The surface covered by the binder lay mostly along one helical stretch of the target, the TIR-like domain of the bacterial Thoeris protein ThsB. It offered a mix of aromatic, aliphatic and polar side chains, with part of a nearby loop at its edge. The binder was a helical minibinder of 90 residues.

Target sequence: MANHAVFISYDHSEDVHYKRLLEAWDANSNFDFQFENHSVRQPINSTYAPAIKTAITKKMQNASHLLVIVGAKSYTSSWIEWEINKAKELGLKIAAVKINSTYSSPTNLLGCGTSWATSFTKDKIIEALNKA

Starting binder sequence: SNGLSGPALEALKKKMQKEIAETRFHFLEQYKKTGDDQHLEHIIAIAEAAKVNQRESNKKVLAALKKVSRNSAVKKRLKRVLRRKIRESQ

In the starting design, the binder's first helix faced target H17, Y18, R20 and L21. Its second helix met target L21, W25 and the loop residue F120, and a binder loop reached target N28. All structures and effects on binding described here were computed, and none was tested by experiment. Each variant was made from the running best and compared with it, and every mutation refers to the binder.

The binder was first altered by T23W, and its predicted grip on the target was greatly loosened. T23, in the first helix, had hydrogen-bonded to target H17 while resting against H17 and R20. With tryptophan there, the binder could not be placed reliably on the target. The large indole probably did not fit a space that suited a small hydroxyl-bearing side chain.

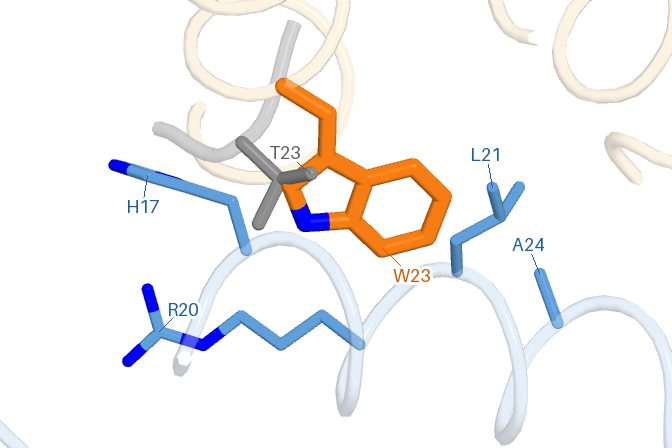
T23W is shown with target H17, R20, L21 and A24; in the close-ups the old side chain is gray, the new one orange and the target's residues blue. Dashes in these pictures mark polar contacts in a single prediction; the text goes by what most predictions agree on, which may be fewer bonds.

For the K51Y variant, the interface was predicted to bind worse. From its loop, K51 had lain against target N28 and made a hydrogen bond to it, whereas the tyrosine found no lasting contact. A flexible lysine may reach that polar residue more easily than a stiff ring can.

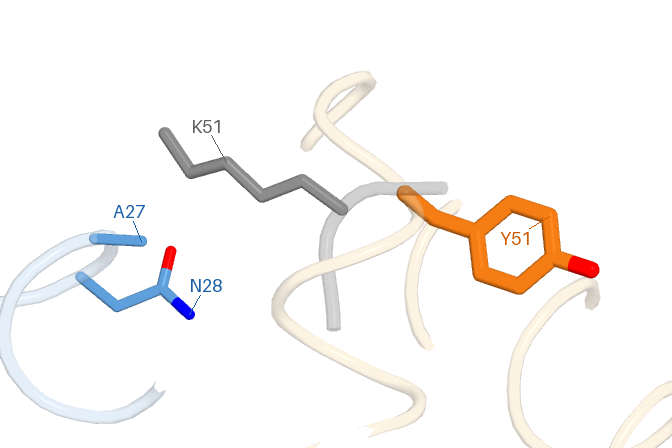
K51Y is shown with target A27 and N28.

Together, A49G and V74T hurt predicted binding. A49, in the second helix, had grazed target A24, and glycine only brushed A24 and W25. Position 74, in the fourth helix, had no persistent target contact as either residue. The contacts explained little, though both mutations can make a helix less stable.

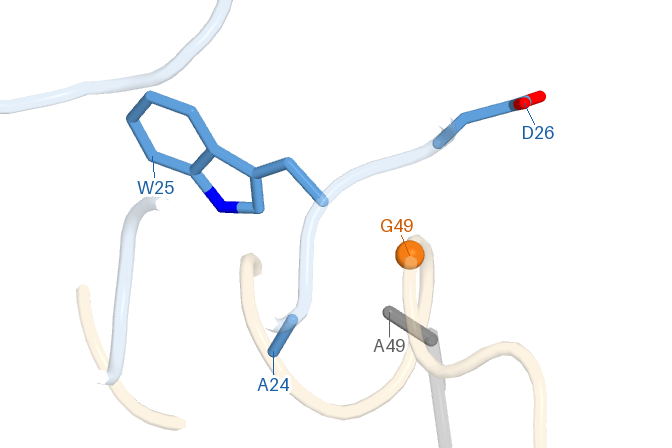
A49G is shown with target A24, W25 and D26.

The binder was next altered by H42R and L65V, which greatly tightened its modelled grip. H42, in the second helix, had sat against target L21 and F120. Arginine kept the L21 contact and hydrogen-bonded to the backbone of F120, while binder A45 lost its packing against target W25. Position 65, in the third helix, stayed clear of the target. Arginine can lay its hydrocarbon stem along a leucine and still reach a backbone carbonyl with its tip, which made it the likelier cause, although the two mutations were not separated. Both were carried forward in the new running best.

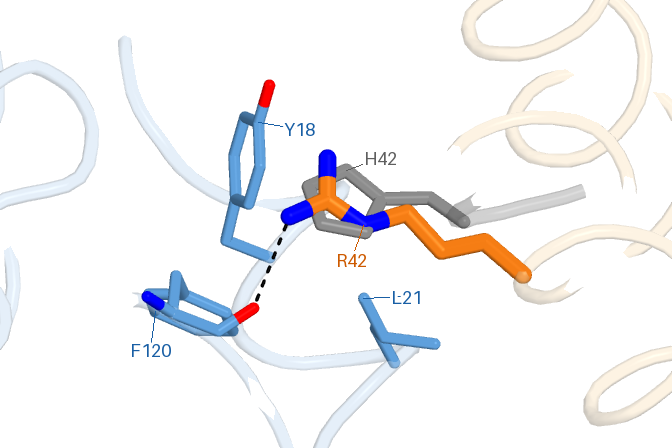
H42R is shown with target Y18, L21 and F120.

For the variant with A49G alone, the interface was predicted to bind much worse. In the running best, A49 now nestled against target A24, but glycine made only glancing contact with A24 and A27. The salt bridge from binder E19 to target R20 also disappeared. Removing the methyl group probably cost both a close fit and some helical rigidity, with effects reaching the first helix.

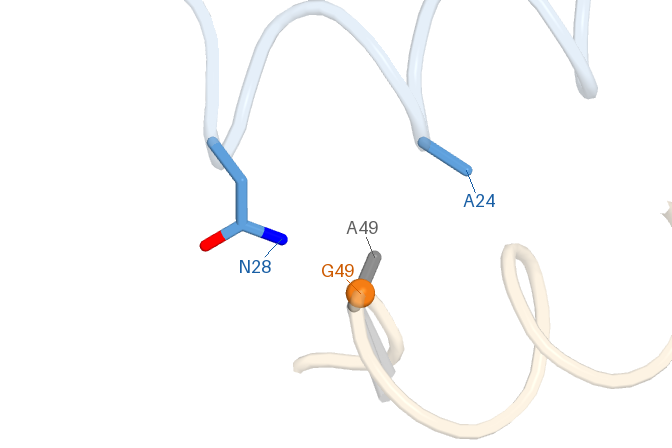
A49G is shown with target A24 and N28.

The combination of R42E and A49Y badly hurt predicted binding, and the model gave no trustworthy arrangement of the complex. Glutamate could not donate the hydrogen bond that R42 had made to the target's F120 backbone. Tyrosine put a large ring where a methyl group had met target A24. Either could have been responsible.

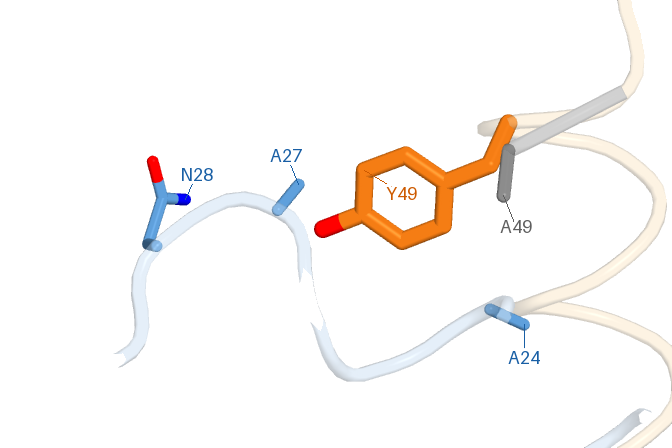
A49Y is shown with target A24, A27 and N28, with the variant laid onto the earlier design's pose.

When the binder was altered by R42I alone, its computed grip was greatly loosened, and its position on the target became uncertain. Isoleucine might have suited target L21, but it had neither arginine's reach nor a side-chain donor for the F120 backbone. Hydrophobic character alone appeared insufficient at this position.

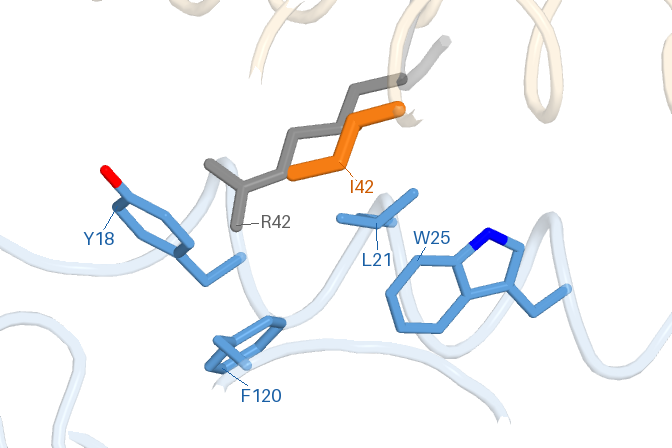
R42I is shown with target Y18, L21, W25 and F120.

For the variant carrying E19I and A45V, the interface was predicted to bind far worse. E19, in the first helix, had held target R20 through packing, a backbone hydrogen bond and a salt bridge, and isoleucine kept only the packing. In the second helix, A45 had just skimmed target A24 and W25, whereas valine pressed against both and gained a backbone hydrogen bond with N28. The added contacts did not rescue the variant. The lost charge pair was a plausible cause, but valine's own effect remained unknown.

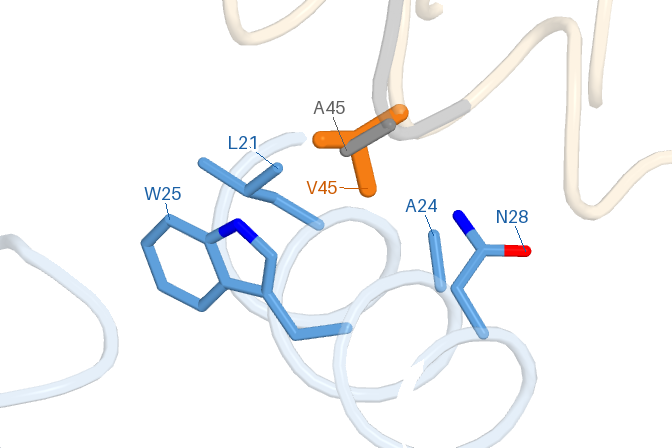
A45V is shown with target L21, A24, W25 and N28.

The F27L change severely hurt predicted binding. From the first helix, F27 had spread across target H17, Y18 and L21, and with leucine the model could not settle on a binding position. Leucine is also hydrophobic, so the result suggested that this patch needed the size and flat face of an aromatic ring.

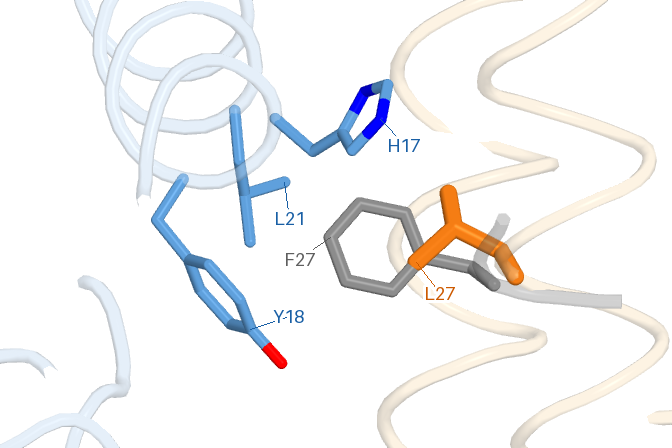
F27L is shown with target H17, Y18 and L21, with the variant laid onto the earlier design's pose.

The binder was then altered by E22I and I46T, and its modelled grip was much weakened, leaving no dependable picture of the complex. E22, in the first helix, had formed a salt bridge with target R20, and I46, in the second, had leaned on target L21. The variant removed a complementary charge and made a hydrophobic contact residue smaller and more polar, so the loss could not be assigned to either mutation.

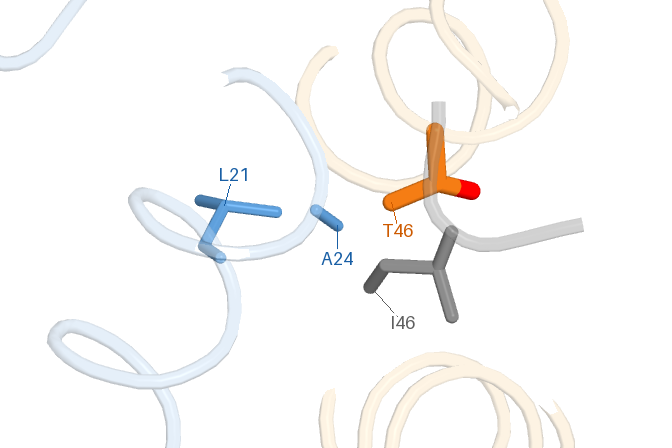
I46T is shown with target L21 and A24.

For the variant with E19K and E22A, the interface was expected to bind worse. K19 retained the packing and backbone hydrogen bond with target R20, but brought a positive charge close to that arginine. A22 gave up its salt bridge and merely grazed target H17. Losing both acidic partners of R20 was the likely cost, though the contacts did not explain why it was milder than in the earlier variants at these positions.

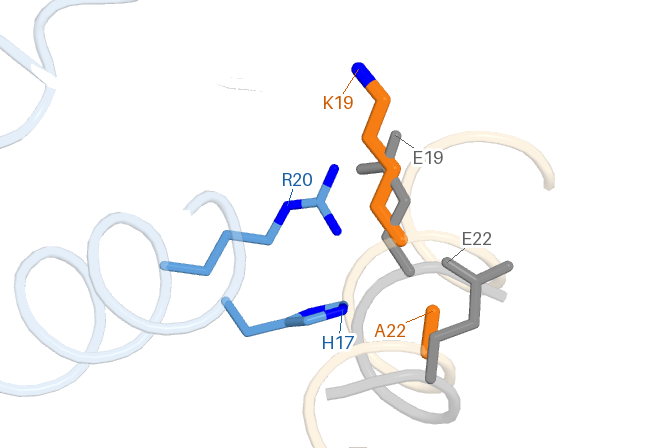
E19K and E22A are shown with target H17 and R20.

The H26F change helped predicted binding. H26, in the first helix, had rested against target H17 only, while phenylalanine met both H17 and Y18. The slightly larger, less polar ring probably covered this aromatic patch more fully alongside binder F27. The variant became the running best.

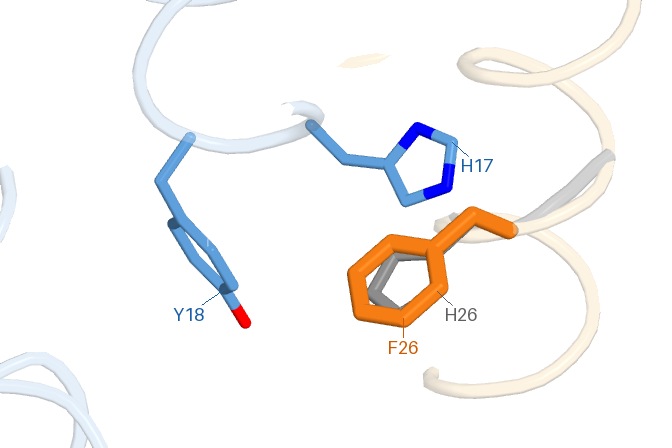
H26F is shown with target H17 and Y18.

Altering the binder by I20A and E48L tightened its predicted grip. Binder position 20, in the first helix, made no sustained target contact before or after, and position 48, in the second, only brushed target N28 as either glutamate or leucine. The contacts did not account for the gain, which may have come from a change within the binder itself. Both mutations were carried forward in the running best.

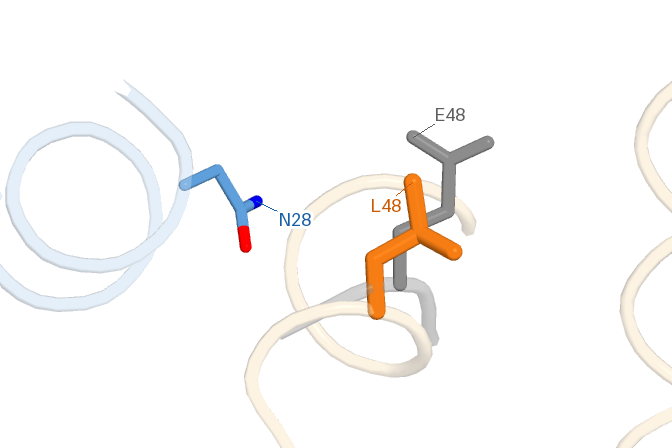
E48L is shown with target N28.

For the E19F variant, the interface was predicted to bind much worse. Phenylalanine still lay against target R20 and kept the backbone hydrogen bond, but could not form the salt bridge. Binder A49 also lost a backbone hydrogen bond with target N28, at the other end of the site. As a single mutation, this was the clearest sign that the negative charge at 19 mattered, consistent with the variants carrying isoleucine and lysine there.

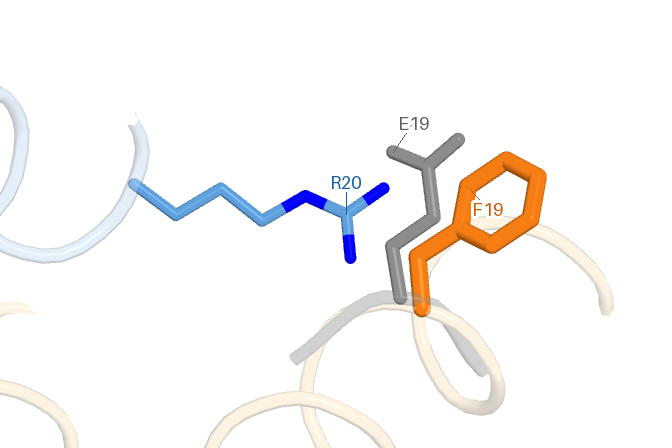
E19F is shown with target R20.

Made together, E22L and F26K greatly hurt predicted binding, and no reliable docked arrangement emerged. Leucine removed E22's salt bridge with target R20. Lysine replaced the ring that had covered target H17 and Y18 with a flexible, positively charged chain. Both losses were plausible causes, and the variant could not distinguish them.

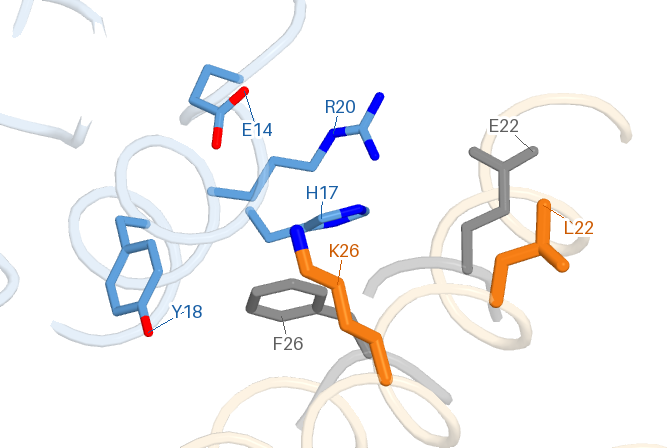
F26K and E22L are shown with target E14, H17, Y18 and R20, with the variant laid onto the earlier design's pose.

The binder was altered by F27Q, which sharply loosened its computed grip and left its placement in doubt. A polar amide was probably a poor substitute for the ring against target H17, Y18 and L21. Together with the leucine result, this pointed to a need for a broad, nonpolar face at 27.

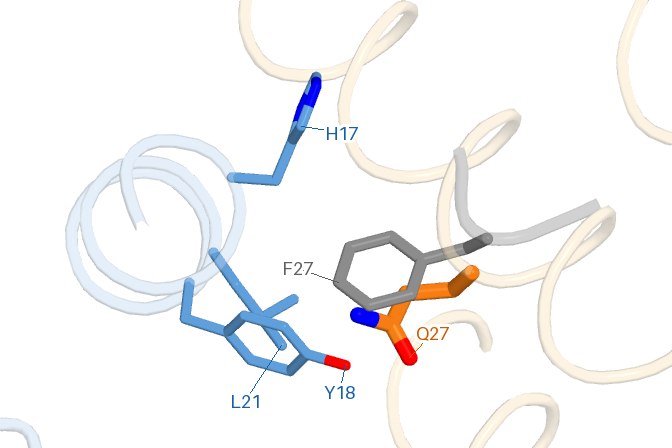
F27Q is shown with target H17, Y18 and L21.

For the T23L variant, the interface was predicted to bind worse. T23 was by now hydrogen-bonded to both target H17 and R20, and leucine kept the packing against them without those bonds. Nearby, binder E19 lost its backbone hydrogen bond with R20, E22 lost its salt bridge, and F27 lost contact with H17. As with tryptophan, a larger side chain without the hydroxyl seemed to disturb the seating of the first helix.

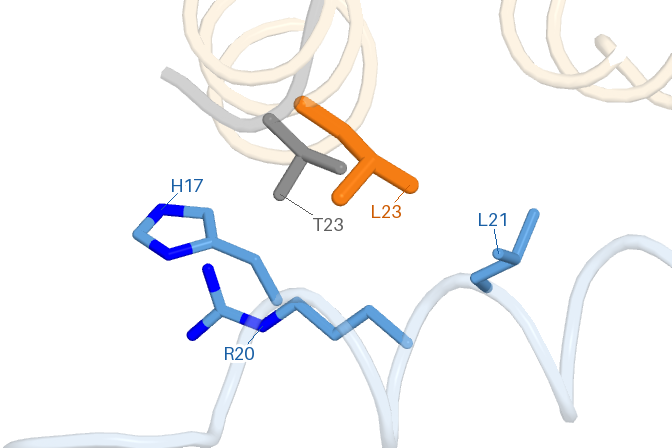
T23L is shown with target H17, R20 and L21.

The best design overall was the one reached with I20A and E48L, which also carried H26F, H42R and L65V. It was predicted to bind far better than the starting design, and its interface was modelled with confidence.

Final binder sequence: SNGLSGPALEALKKKMQKEAAETRFFFLEQYKKTGDDQHLERIIAIALAAKVNQRESNKKVLAAVKKVSRNSAVKKRLKRVLRRKIRESQ

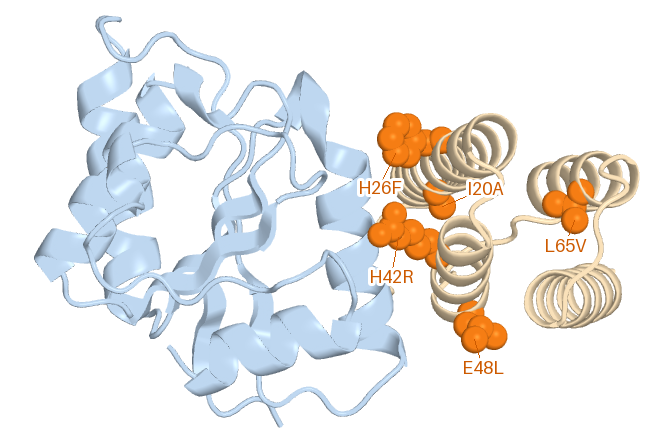
The whole final complex is shown with the target in pale blue, the binder in pale orange and the side chains that differ from the start as orange spheres.

On the binder's first helix, the predictions favored acidic residues at 19 and 22 to pair with target R20, with firmer evidence for E19 because E22 was never changed alone. They favored a small hydrogen-bonding side chain at 23, where threonine engaged target H17 and R20. Phenylalanines were preferred at 26 and 27, covering target H17 and Y18, with F27 extending to L21.

On the second helix, the predictions favored a long hydrogen-bond donor at 42, where arginine crossed target L21 to reach the F120 backbone. Alanine suited 49, against target A24, and the backbones of A45 and A49 were both hydrogen-bonded to target N28 in the final model. Isoleucine at 46 and lysine at 51 were best left in place on the available evidence, although neither was among the final design's main contacts.

The predictions argued against removing or reversing the negative charge beside target R20, adding hydrophobic bulk at 23, giving up the ring at 27, shortening the arginine at 42 or placing glycine at 49. Extra hydrophobic surface was favored where it met the target's aromatic patch, and disfavored where it displaced a salt bridge or hydrogen bond.